Target, a DUF35 domain-containing protein from a Deltaproteobacteria bacterium: MYDYFVAAMKCLNCGTMSAADSSTNMQTHLRDDASGIELGIGFHFEPLEVREQDIMASSYITTGRVSVDGRTRLLEMWRCPACGHENWARVTITGTELTEFESVVLDRKALESAQFISDGCYLLASKLSGILAQDLMEGRVNPVQVLFERLA

Starting design, a 72-residue minibinder: MSKKEVAVEELDKYFEENPEDFGDEAYRDLAKLKAFILSSDDVLEILEAIYDFIQKHPIDMRLFRALMKLLS

The predicted pose of the binder on its target:
Amino acid sequence: MYDYFVAAMKCLNCGTMSAADSSTNMQTHLRDDASGIELGIGFHFEPLEVREQDIMASSYITTGRVSVDGRTRLLEMWRCPACGHENWARVTITGTELTEFESVVLDRKALESAQFISDGCYLLASKLSGILAQDLMEGRVNPVQVLFERLA
Amino acid sequence: MSKKEVAVEELDKYFEENPEDFGDEAYRDLAKLKAFILSSDDVLEILEAIYDFIQKHPIDMRLFRALMKLLS
């Protein structure tokens, strides 16, 4: 089971403001009891659910970037329900509270701004580098390093 | 069974276990996806097709991760 991050966000391809619902398919496994609920701004996680090791166990990869303001930022992929474009969002957790969603282009600056990225990024890293997704997933090559080298 | 046949079986199993989540269009698209998986020799094209399918017809992304590991 998985939950959904839900927020009103602008698609960077067509400009449509996506409804804050599950039609964007922004899946998350951050909750221990993930059960198909919608997690929006103001949602509070349990403290253990948002520790670094628990975030990494929940389908995220560390970017190795240290937070400069005490807030944890995750990069998540979402699909525009109007045009189908594959977008990214920066999701911000302050303490245990979900506090911000922002549409972003996945570029080097976006990657530098976040502490975690969805492990769905393995396919993108494989496409950009020609490295087998399995080698990235098993840690023989660092997928985040590949992204830093290949993203604009 | 080949890695491709295992992948097709895992997709079928997910649909069998979650029948209430999918309508006629999802089943038609699944049939096309399975044929493409079995016929293509390009692993990246296969993974992209699976990913696009999952984004149109939501499936737990943990299945996609398992399929990436299997097919790579």

The site on the target combines loop residues (Y2, N25, Q27, H29), strand residues (M77, R79, E86) and a helical surface that includes D119, L123, K127 and M137. The binder meets it with helices 3 and 4 and the loop between them. Every structure and ranking here is computed, with no assay behind it.

## Variant 1

With E48→F and P58→V, the design ranks worse than the start, which remains the current lead. Binder E48 forms a salt bridge with target K127, and binder P58 lies against target N25. The variant has no reliable pose, so the cause could be the lost charge pair, a less constrained loop, or both.

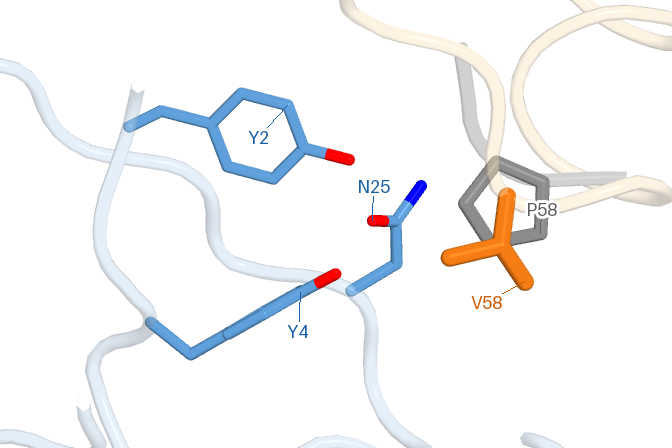
P58→V near target Y2, Y4 and N25, with the old side chain gray, the new one orange and target residues blue. Throughout, dashed lines are the polar contacts of just the one model drawn; the text follows the consensus of the predictions, so the two can differ.

## Variant 2

D60→E ranks lower. In the binder's loop, D60 rests against target Y2 and hydrogen-bonds to target H29. Glutamate keeps the charge, yet the binder cannot be placed with confidence, suggesting that side-chain length matters here.

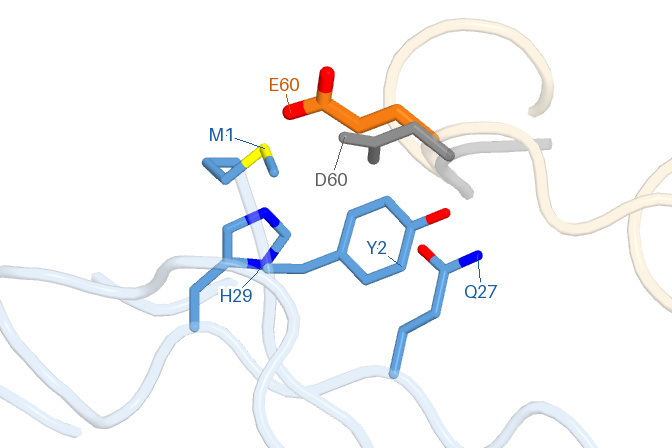
D60→E beside target Y2, Q27 and H29.

## Variant 3

The pair L47→Y and K69→R ranks worse. Binder Y47 contacts target L123, as leucine does. Binder R69 gains a salt bridge to target E138 and keeps contact with M137, but leaves Q134. Binder D60 also adds a hydrogen bond to the target M1 backbone. These contacts do not readily explain the decline.

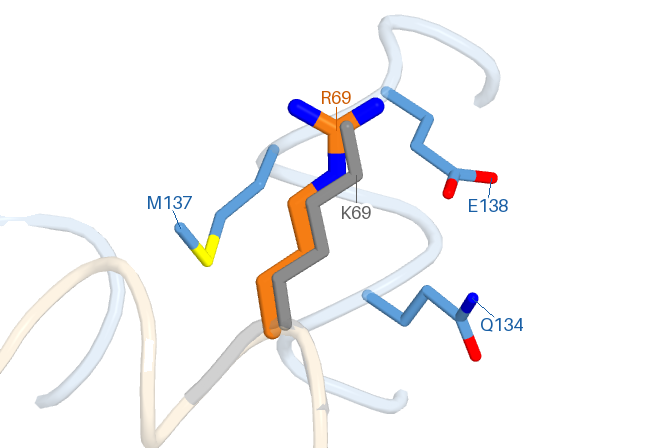
K69→R with target Q134, M137 and E138.

## Variant 4

D60→L ranks far below the current lead. Leucine branches at the same carbon as aspartate but cannot hydrogen-bond to target H29 through its side chain. No dependable pose emerges, so shape alone seems insufficient.

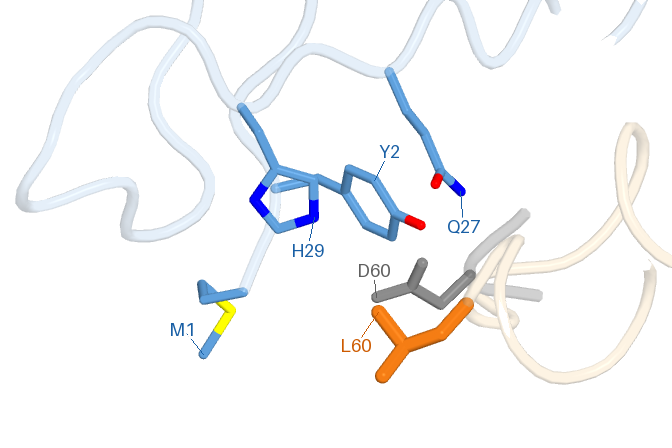
D60→L near target Y2, Q27 and H29.

## Variant 5

D60→I also ranks far worse, again with an uncertain placement. Both hydrophobic replacements fare worse than glutamate, which suggests that the spot beside target Y2 and H29 favors a carboxylate, preferably a short one.

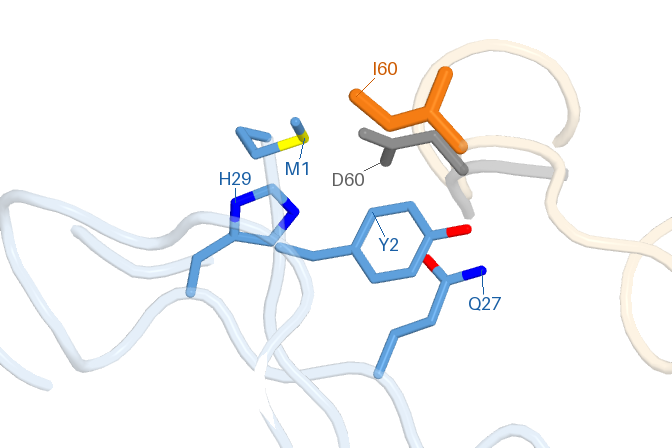
D60→I alongside target Y2, Q27 and H29.

## Variant 6

I59→W drops the design far down the ranking. Binder I59 hydrogen-bonds to target Q27 through its backbone, which tryptophan could do in principle. The large indole may disturb the loop, but the pose is too uncertain to show this.

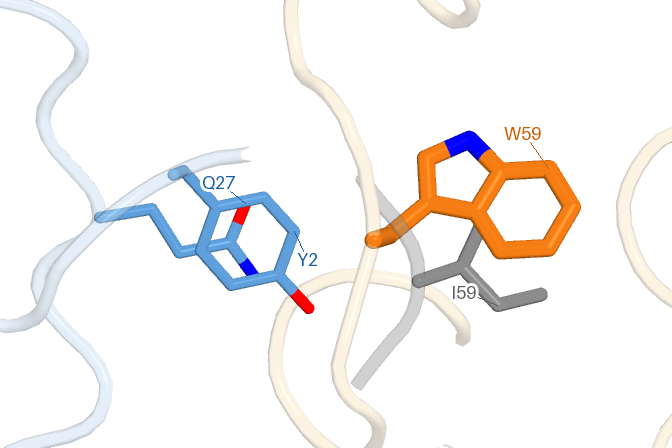
I59→W next to target Y2 and Q27.

## Variant 7

Together, Q55→E and S72→A rank lower. Binder Q55 hydrogen-bonds to target N25 and meets target R79 through packing and a backbone hydrogen bond, while binder S72 touches target A133 and Q134. The changes remove an amide donor and a hydroxyl. With no trustworthy pose, neither can be singled out.

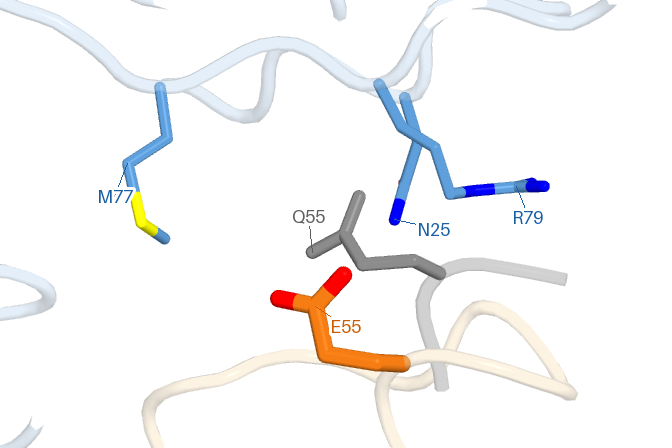
Q55→E among target N25, M77 and R79.

## Variant 8

The variant carrying L44→I and S72→L ranks worse. In helix 3, binder L44 only grazes target L123, S126 and K127, and isoleucine grazes just the first two. At the binder's C-terminus, L72 retains the contacts with target A133 and Q134. Binder D60 and R62 gain contacts with target H29 and M1, respectively, leaving no clear reason for the result.

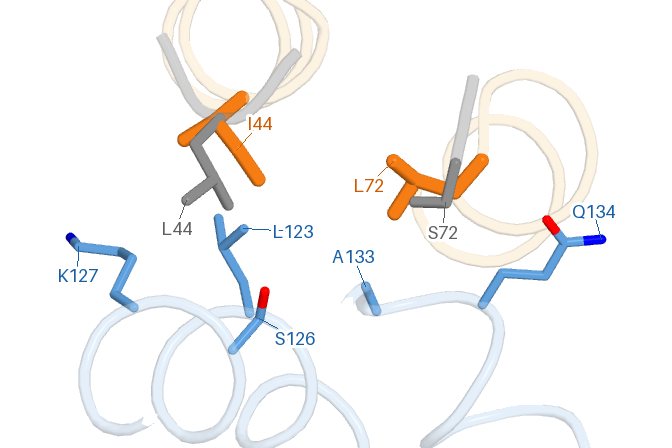
S72→L and L44→I with target L123, S126, K127, A133 and Q134.

## Variant 9

I54→Q with M61→Y ranks much lower, and the starting design is still the current lead. Binder I54 only brushes target N25, whereas M61, at the start of helix 4, packs against target Q27 and makes a backbone hydrogen bond to it. The variant lacks a credible pose. Tyrosine may crowd this spot, or glutamine may weaken the binder's own packing.

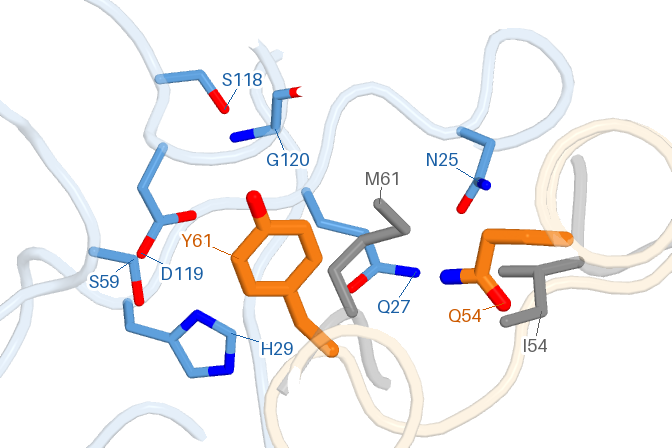
M61→Y and I54→Q, laid onto the earlier design's pose, near target N25, Q27, H29 and D119.

## Variant 10

E48→D and I59→F leave the ranking about level, and neither is carried forward. The shorter binder D48 keeps the salt bridge to target K127 but no longer packs against it. Binder F59 preserves the backbone hydrogen bond to target Q27. In this pairing, position 59 accepts an aromatic ring smaller than tryptophan's.

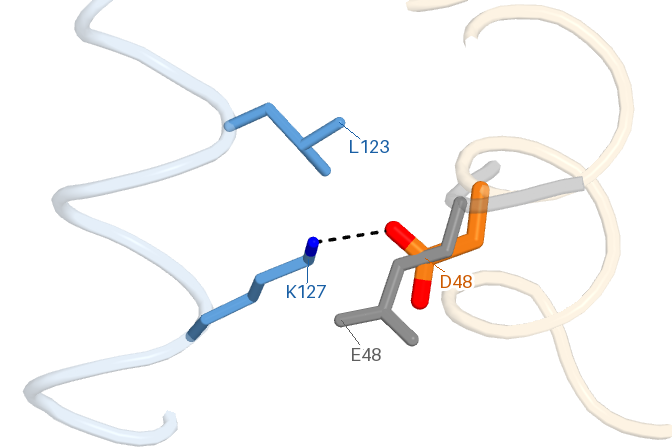
E48→D beside target L123 and K127.

## Variant 11

With D24→E and A66→K, the design ranks better and becomes the current lead. Neither position, in binder helices 2 and 4, touches the target consistently before or after. Elsewhere, binder R62 gains a hydrogen bond to the target M1 backbone, and binder K69 a backbone hydrogen bond to target Q134. The benefit is presumably indirect.

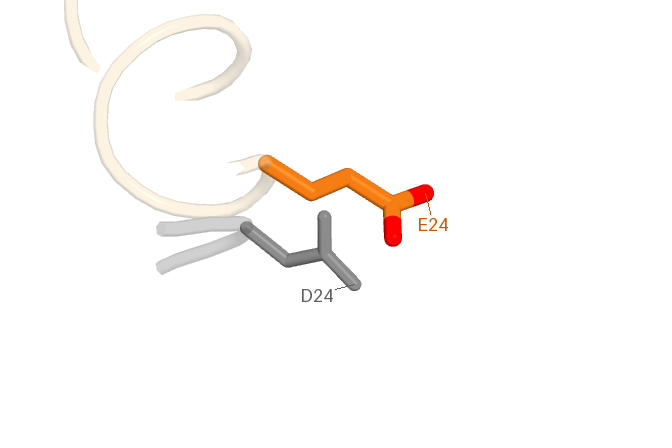
D24→E, with no target residue close enough to be drawn.

## Variant 12

M61→K ranks higher and is carried forward. Binder K61 keeps both of methionine's contacts with target Q27 and adds a salt bridge to target E76. A similarly flexible chain with a charged tip plausibly suits this polar patch better. Other contacts shift too: binder K56 now meets target R79, and binder Q55 and H57 make backbone hydrogen bonds to target N25, which loses its contact with binder P58 and its earlier bond to Q55.

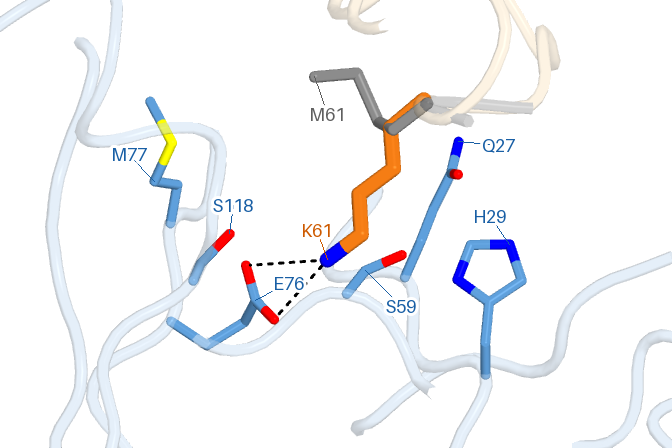
M61→K with target Q27, H29, E76 and M77.

## Variant 13

Adding P58→K and R65→I ranks better again, giving a new lead. Binder K58 retains the backbone hydrogen bond that proline makes to target Y2 in the previous lead, and it also bonds to the target S22 backbone and packs against N25. Binder I65 trades a salt bridge with target D119 for simple packing there. Lysine's reach and donor group may explain the gain, though the changes are not tested separately.

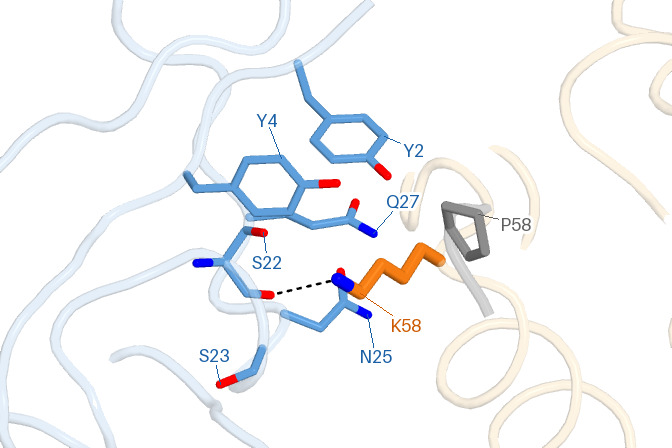
P58→K among target Y2, S22, S23 and N25.

## Variant 14

Y51→K and K61→H rank higher, and both enter the current lead. In helix 3, binder Y51 packs against target M77 and E86 and hydrogen-bonds to E86. Lysine instead forms a salt bridge with E86 and lies against target L123. Binder H61 gives up the salt bridge to target E76 and the packing against Q27 and H29, but keeps its backbone bond to Q27 and gains a hydrogen bond to D119. Both residues appear to complement target acids, and either could account for the improvement.

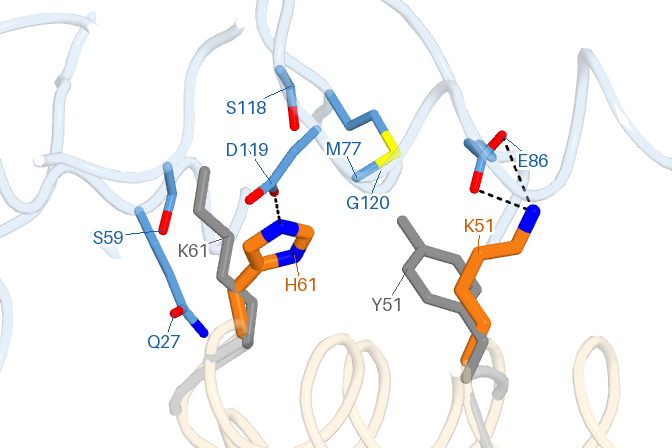
K61→H and Y51→K with target Q27, M77, E86 and D119.

## Variant 15

The combination of K51→G and K58→L ranks far worse. Binder G51 loses all steady target contact, including the salt bridge to E86, and glycine may also loosen helix 3. Binder L58 keeps its contacts with target Y2 and N25 but cannot make lysine's hydrogen bonds to S22. Binder E48 and M68 also lose their packing against target L123, suggesting wider disruption.

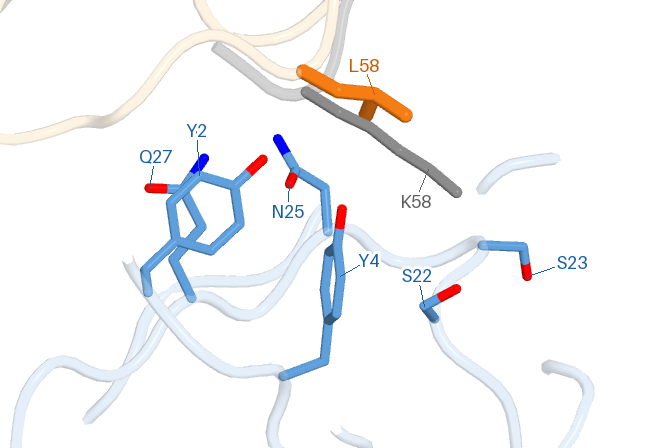
K58→L near target Y2, S22, S23 and N25.

## Variant 16

Q55→R with H61→Y ranks far lower. Binder R55 replaces a hydrogen bond to target E86 with a salt bridge and adds bonds to the target N25 and M77 backbones. Binder Y61 keeps its backbone bond to target Q27 and packs against M77 and G120, but loses the bond to D119. The added contacts evidently do not compensate. Tyrosine at 61 also appears in variant 9, making it suspect, although it is never tested alone.

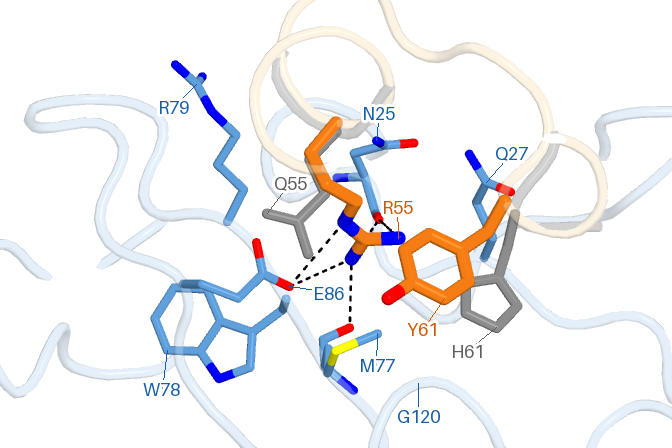
Q55→R and H61→Y with target N25, Q27, M77, E86 and G120.

## Variant 17

K56→R and M68→A place the design far below the current lead. Binder K56 rests against target R79, while binder M68, in helix 4, covers target Y122, L123, A133 and M137. The variant cannot be positioned reliably. Stripping methionine from this hydrophobic patch is the likelier cause, but arginine may contribute.

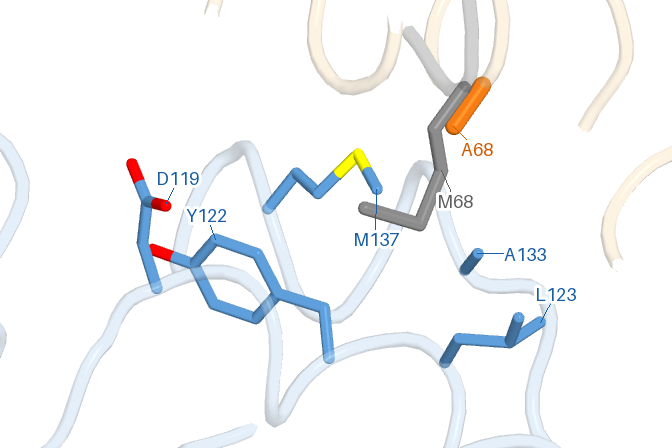
M68→A facing target Y122, L123, A133 and M137.

## The final design

Variant 14 is the best overall. It ranks far better than the start, has a confidently predicted interface, and carries D24→E, Y51→K, P58→K, M61→H, R65→I and A66→K.

Final sequence: MSKKEVAVEELDKYFEENPEDFGEEAYRDLAKLKAFILSSDDVLEILEAIKDFIQKHKIDHRLFIKLMKLLS

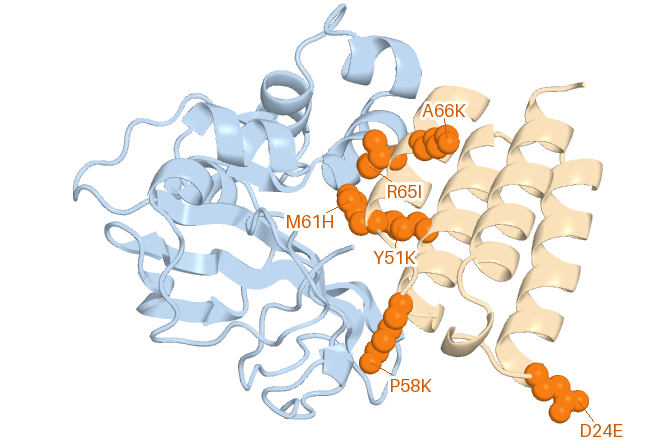
The whole final complex, with the target pale blue, the binder pale orange and side chains that differ from the start as orange spheres.

## What the target wants from a binder

The predictions favor a hydrophobic face on the target's helical patch. Binder L47, F64 and M68 surround target L123, with M68 also reaching Y122, A133 and M137. Around this face they favor complementary polar groups: an acid at binder 48 for target K127, lysine at 51 and glutamine at 55 for target E86, and histidine at 61 for target D119. Lysine at 61, pairing with target E76, also outranks methionine.

In the binder's loop, the favored residues are lysine at 58, reaching target S22, and aspartate at 60, beside target Y2 and H29. The backbones of binder 59 and 61 hold target Q27.

The clearest changes to avoid, each tested alone, are glutamate, leucine or isoleucine at binder 60 and tryptophan at 59. Paired changes also caution against tyrosine at 61, glycine at 51, valine or leucine at 58, and alanine at 68. An added salt bridge does not by itself ensure a higher rank, so the predictions favor gaining polar contacts while preserving the loop's hydrogen bonds and the packing around target L123.